# Side-chain substitutions in a minibinder against acyl carrier protein

The surface this binder covers on the acyl carrier protein of Morganellaceae is a helix and the loop that follows it. Leucine and methionine make one end of the helix greasy, with an arginine close by. Acidic residues cluster at the other end, and the loop beyond them is largely nonpolar.

Target sequence: MSNILMKIRAFVIDDILKGNDSDISDDLNLGESGVLSSLAIMRLVSFVEDEFDILVGVSDPRTRFTTIREIERYVEEKLSGVKE

Starting binder, 94 residues: STEGQVEALRGRLERIVAFYRKLEPKDMSAAIPGRLIQDFLSLRRSLRKLEFEVMASGALTEAEKAGYKAQIRDLLNQLQEVLREVEAKVAASN

The predicted pose of the binder on its target:
Amino acid sequence: MSNILMKIRAFVIDDILKGNDSDISDDLNLGESGVLSSLAIMRLVSFVEDEFDILVGVSDPRTRFTTIREIERYVEEKLSGVKE
Amino acid sequence: STEGQVEALRGRLERIVAFYRKLEPKDMSAAIPGRLIQDFLSLRRSLRKLEFEVMASGALTEAEKAGYKAQIRDLLNQLQEVLREVEAKVAASN
């Protein structure tokens, strides 16, 4: 299992869910499920940028921060330089 | 210049801080979360981009890099504080 995926999952469970519902699926849509409020997106962006030392585009959270797995894919793309 | 870029971003932060700290829970509208997201993400990206440029600079000494990074990190911390304050106000308005 990717260290990136584990770190994102831990942040979502610990920070956003405050330790509640630790059985959350990596494929659950965070916005549609109500897990990720509009304001929680900003804490997630801060975490992702600082943890992985990447830049997140201003419009990227809306389209790419959909599931834990998709956020992991996004981080991998940014670290590889694929999405400039 | 790097100093000029840091001061420009500090000015943007000061305006954001002034706007959001004046808001009382009773003054929250449905538009505030969306506006805050836009202000936060835009300024945070600018600060992080400048931090990256500072650390990659061939023109700055190591002491200058450390000094500018500390200033940028302080501004990032202040921006995060504004987010926390607004989250508390939104929660209180519900």

The binder meets this surface with its second and third helices. All structures and binding outcomes here are computed predictions, and none has been measured. Each candidate is made from the running best, initially the starting binder, and compared with it.

1. The R48E variant is predicted to be a far weaker binder than the running best. On the binder's second helix, Arg48 forms salt bridges with target Glu49 and Asp53 and hydrogen-bonds to the target backbone at Glu49 and Ile54. With glutamate there, the binder cannot be placed reliably. The likely cause is a negative charge facing an acidic patch, so Arg48 stays.

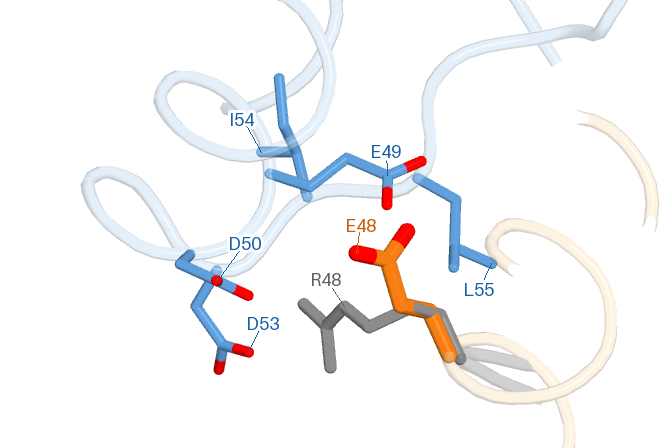
R48E laid onto the earlier design's pose, with the old side chain gray, the new one orange, and target residues including Glu49, Asp53 and Ile54 blue. Each close-up shows one of several predicted models, with close polar atoms joined by dashes; the text counts only contacts that most of the models share.

2. Relative to the running best, L36F greatly strengthens the predicted association. Leu36, on the binder's second helix, rests against target Leu39 and Met42, whereas phenylalanine only grazes Leu39. The contacts therefore do not explain the gain. L36F is carried forward.

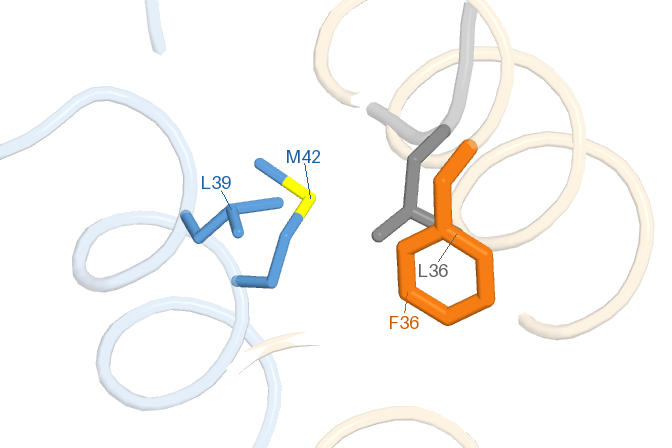
L36F with target Leu39 and Met42.

3. Under E87W, predicted affinity goes down. Glu87, on the binder's third helix, lies against target Leu39 and Arg43 and forms a salt bridge with the latter. Tryptophan keeps only Leu39. Elsewhere, binder Phe36 gains target Met42 and binder Ile37 loses Leu39. The missing charge pair is a plausible cause, and Glu87 stays.

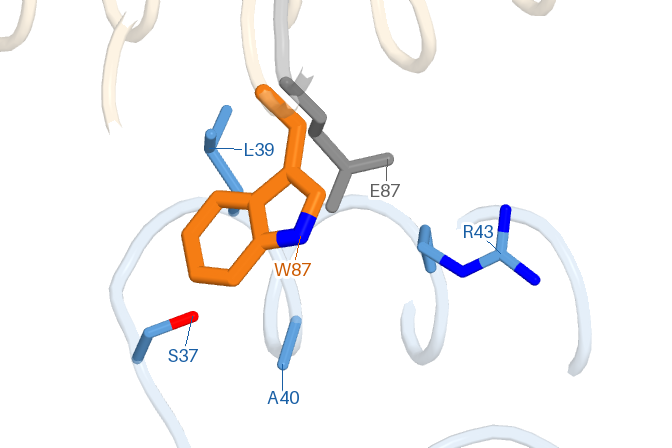
E87W with target Ser37, Leu39, Ala40 and Arg43.

4. Grafting R84L onto the running best greatly improves its modelled grip. Arg84, on the binder's third helix, has no steady partner, while leucine settles against target Arg43. Binder Pro33 and Arg44 also gain packing against target Leu39 and Glu49, respectively. Removing a positive charge near the target's arginine may be what helps. R84L joins L36F in the running best.

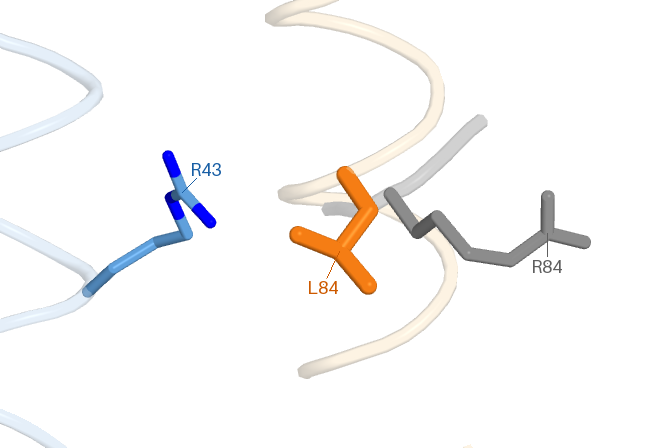
R84L with target Arg43.

5. The takeaway for P33Q is that predicted binding holds about steady. Pro33, on the binder's second helix, sits against target Leu39, which glutamine only brushes. Binder Val86 picks up Leu39, while binder Arg44 loses its packing against target Glu49. These small shifts may cancel, and Pro33 is retained.

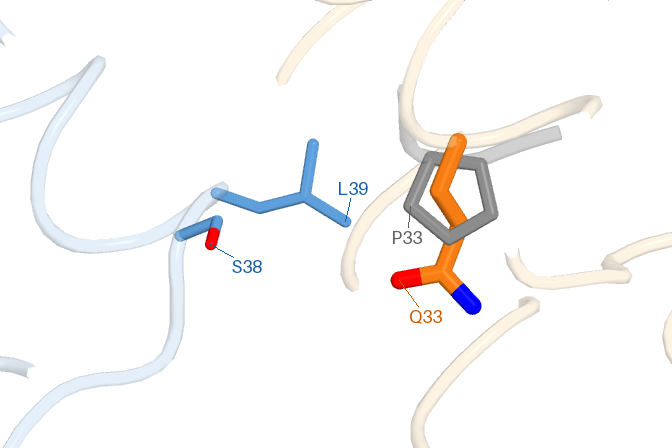
P33Q with target Ser38 and Leu39.

6. Applied to the running best, R45E+L84P strongly disfavors predicted binding. On the binder's second helix, Arg45 touches target Val58 and hydrogen-bonds to the backbone of target Val56. Glutamate keeps the Val58 contact and bonds to that residue's backbone instead. Binder Pro84 loses target Arg43, and several other contacts rearrange. Proline may disrupt the third helix, but its effect cannot be separated from the charge reversal. Neither substitution is kept.

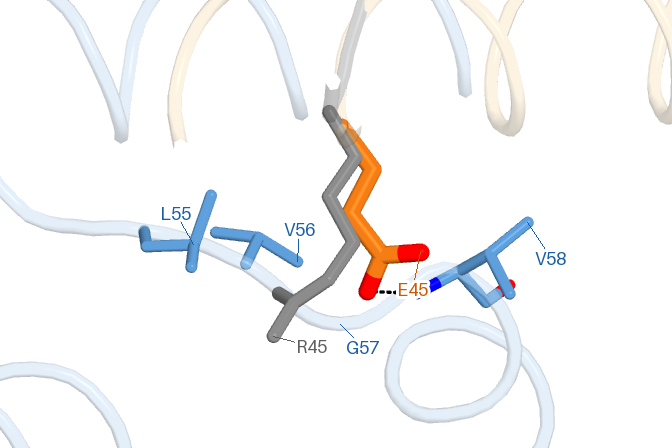
R45E with target Leu55, Val56, Gly57 and Val58.

7. The L41A variant is expected to be a weaker binder than the running best. Leu41, on the binder's second helix, spans target Met42 and Pro61, while alanine scarcely reaches Met42. Binder Pro33 and Arg44 lose packing too. A lone methyl group probably leaves this nonpolar space underfilled, so Leu41 stays.

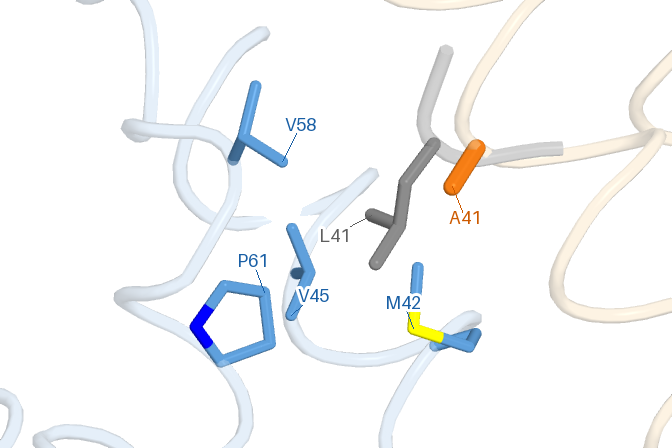
L41A with target Met42, Val45, Val58 and Pro61.

8. Relative to the running best, L41I+L83S greatly weakens the computed association. Isoleucine at binder position 41 meets target Val58 in place of Met42 and Pro61. On the binder's third helix, Leu83 covers target Leu39, Met42 and Arg43, but the small, polar serine retains only Met42. Neighboring contacts shift as well. Poorer nonpolar packing is a reasonable explanation, though either substitution could be responsible, and both are dropped.

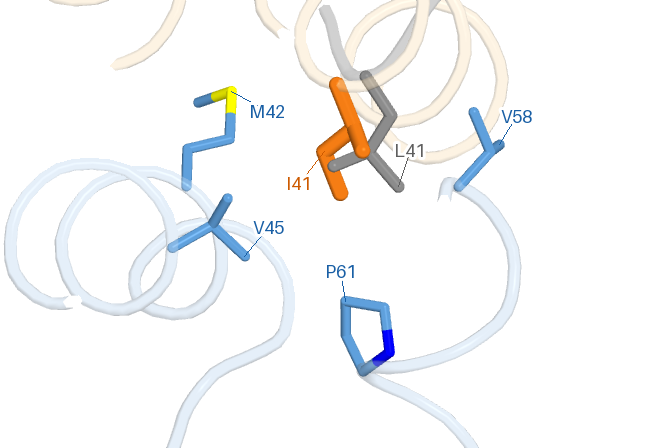
L41I with target Met42, Val45, Val58 and Pro61.

9. Under P33I, modelled affinity goes down. Isoleucine lies against target Leu39 just as proline does, and the only contact lost is between binder Leu84 and target Arg43. The contacts offer no clear explanation for the decline. The running best keeps Pro33.

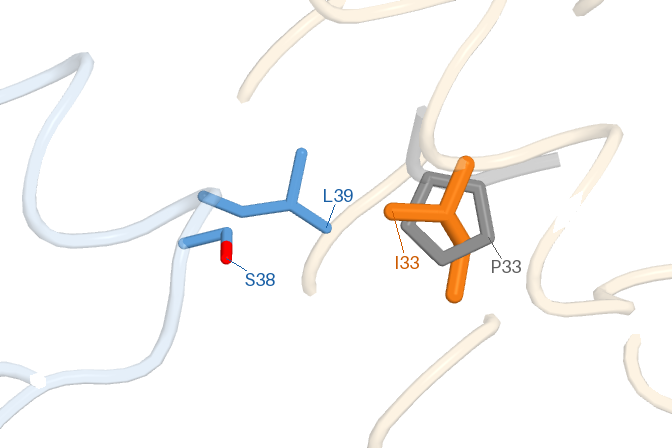
P33I with target Ser38 and Leu39.

10. Grafting P33F onto the running best greatly loosens its predicted grip. The ring reaches target Ser38 as well as Leu39, but binder Ile37 loses both, and binder Phe36 moves from Leu39 to target Met42. A bulky hydrophobic group here seems to gain its contact at its neighbors' expense. Pro33 again stays.

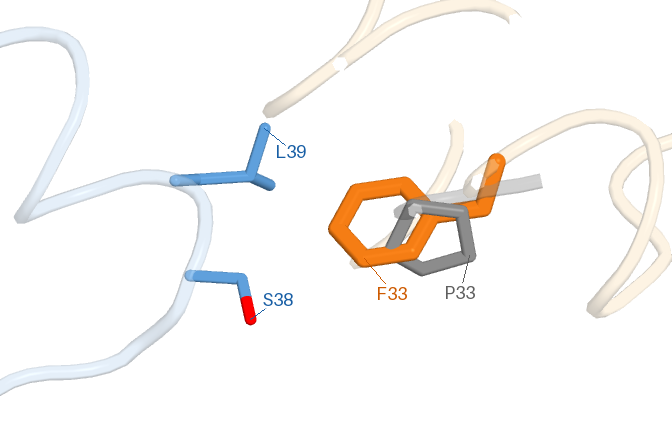
P33F with target Ser38 and Leu39.

11. For I37V, the takeaway is that computed binding is essentially unchanged. Ile37, on the binder's second helix, touches target Ser38, Leu39 and Met42. Valine gives up Leu39, and binder Arg44 loses a hydrogen bond to the backbone of target Ser46. The shorter branched side chain appears sufficient, but with no gain, Ile37 remains.

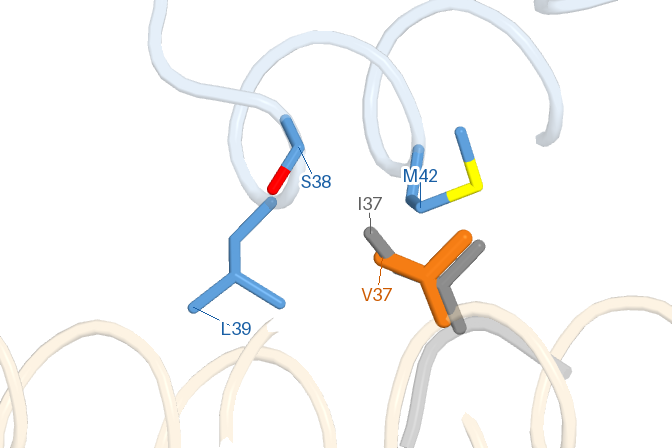
I37V with target Ser38, Leu39 and Met42.

12. Applied to the running best, F40L is predicted to disfavor binding severely. Phe40, on the binder's second helix, presses against target Met42, and the leucine variant yields no trustworthy arrangement of the complex. Aromatic rings pair well with methionine's sulfur, which suggests that hydrophobicity alone is not enough here. Phe40 is retained.

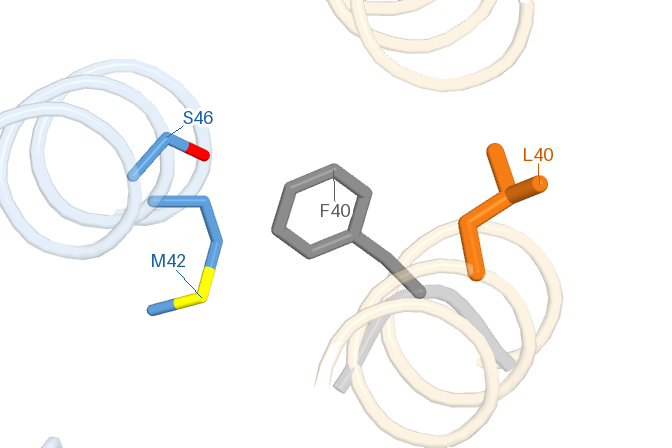
F40L laid onto the earlier design's pose, with target Met42 and Ser46.

13. The R73L variant is modelled as a weaker binder than the running best. Arg73, on the binder's third helix, forms a salt bridge with target Asp50, while leucine finds no lasting contact. The same exchange helps at binder position 84, but this arginine has an acidic partner, which probably accounts for the difference. Arg73 stays.

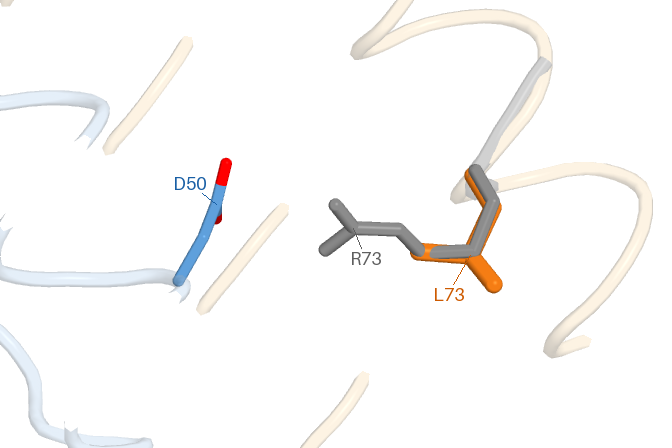
R73L with target Asp50.

14. Relative to the running best, S42T+R45F strengthens the predicted association. Both positions lie on the binder's second helix. Ser42 has no steady contact, whereas threonine reaches target Val58. Phenylalanine gives up arginine's hydrogen bond to the backbone of target Val56, but covers target Leu55 and Gly57 as well as Val58. Binder Arg44 loses its bond to the backbone of target Ser46. Broader coverage of the nonpolar loop may outweigh the lost bonds, though neither substitution can be credited alone. Both are carried forward.

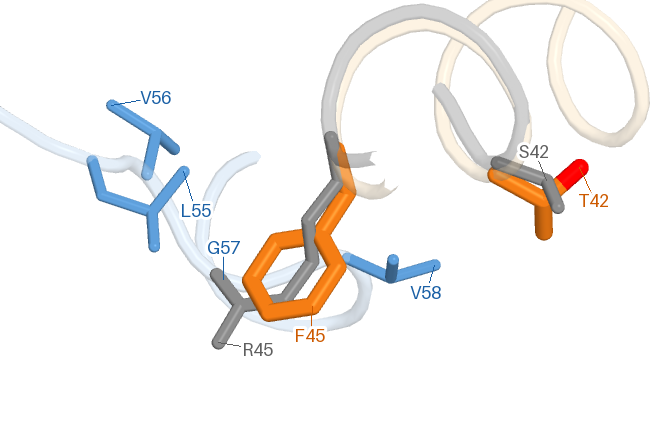
S42T+R45F with target Leu55, Val56, Gly57 and Val58.

15. Under F45Y+N77G, predicted affinity holds about steady. Tyrosine covers target Leu55, Gly57 and Val58 just as phenylalanine does, so either ring seems to suit the loop. Position 77, on the binder's third helix, makes no persistent target contact as asparagine or glycine. Neither substitution is adopted.

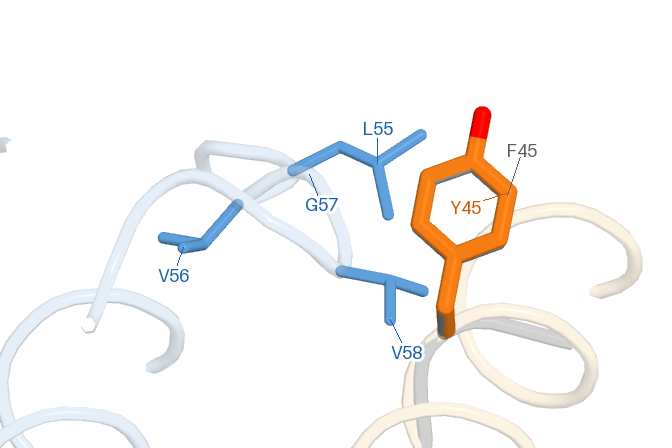
F45Y with target Leu55, Val56, Gly57 and Val58.

16. Grafting L84V onto the running best leaves its modelled grip about the same. Binder Leu84 touches target Arg43, while valine has no steady contact. That packing thus appears dispensable, which suggests that the gain from R84L owes more to removing the arginine. Leu84 remains.

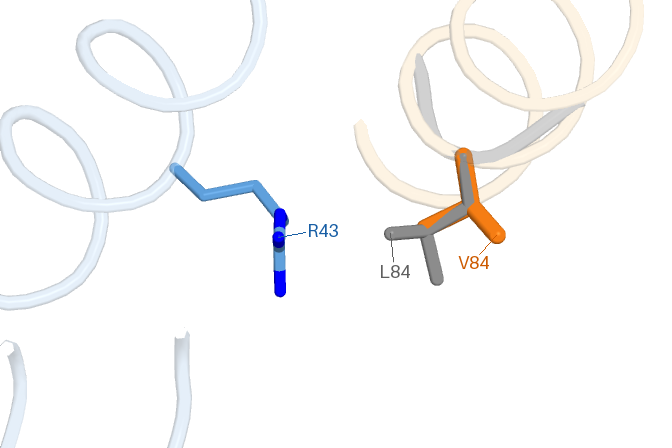
L84V with target Arg43.

17. The takeaway for F40T+F45V is that predicted binding deteriorates sharply. Binder Thr40 hardly reaches target Met42, and binder Val45 keeps target Val58 but loses Leu55 and Gly57. Binder Arg48 adds packing against target Glu49 and Leu55, apparently too little to replace two rings. The loss cannot be divided between the substitutions, though F40L already marks position 40 as sensitive. Both phenylalanines stay.

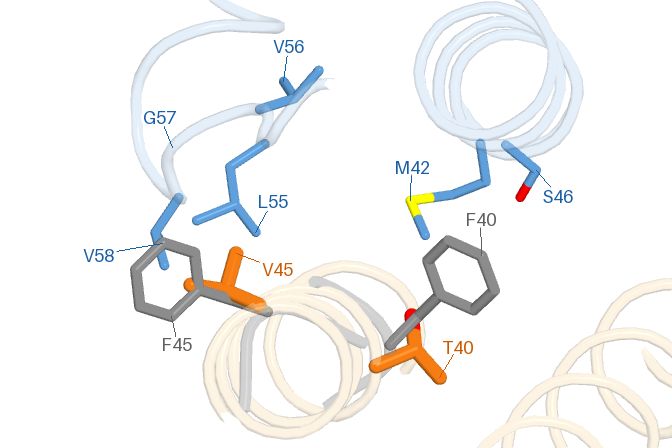
F40T+F45V with target Met42, Leu55, Gly57 and Val58.

18. Applied to the running best, E87W strongly disfavors computed binding. Binder Glu87 touches target Leu39 and pairs with target Arg43, while tryptophan spreads over target Ser38, Leu39 and Met42 without the salt bridge. Candidate 3 loses the same bridge, supporting the inference that the charge pair is worth more than a large ring. Glu87 is kept.

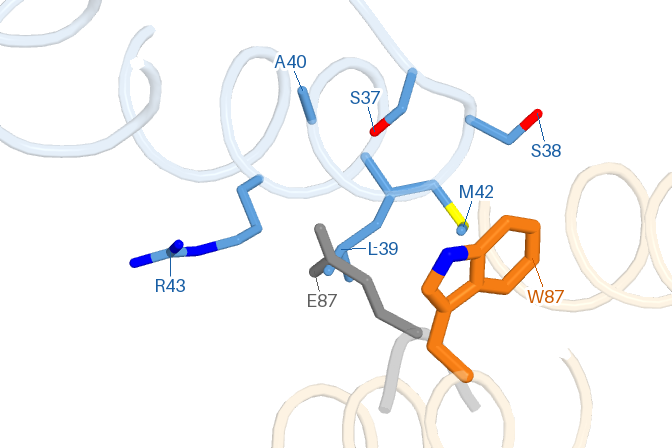
E87W with target Ser38, Leu39, Met42 and Arg43.

The overall best is candidate 14, which carries L36F+S42T+R45F+R84L and is predicted to bind far better than the starting binder, with a confidently modelled interface.

Final sequence: STEGQVEALRGRLERIVAFYRKLEPKDMSAAIPGRFIQDFLTLRFSLRKLEFEVMASGALTEAEKAGYKAQIRDLLNQLQEVLLEVEAKVAASN

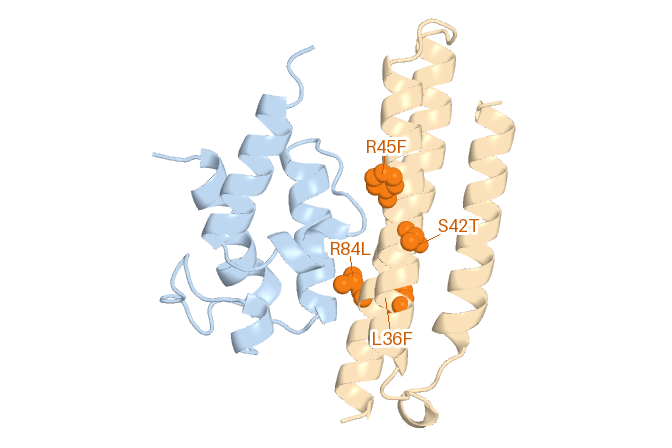
The whole final complex, with the target pale blue, the binder pale orange, and side chains that differ from the start shown as orange spheres.

Around target Leu39 and Met42, the predictions favor closely fitted nonpolar side chains: phenylalanine at binder positions 36 and 40, leucine at 41, and isoleucine or valine at 37. Binder Leu83 belongs to this patch too, although it is changed only as part of a pair. Against the target loop from Leu55 to Val58, they favor phenylalanine or tyrosine at binder position 45, together with Thr42.

The predictions also favor complementary charges. Binder Arg48 and Arg73, alongside the untested Arg44, meet the acidic cluster of target Glu49, Asp50 and Asp53. Target Arg43 is best served by glutamate at binder position 87 and an uncharged leucine or valine at 84.

The changes to avoid, according to these predictions, are reversing or removing the binder's paired charges, losing the ring at 40, shrinking the side chain at 41, and putting a bulky hydrophobic residue at 33, where proline or glutamine serves. Proline within the third helix and serine at 83 are also suspect, though each appears only alongside another substitution.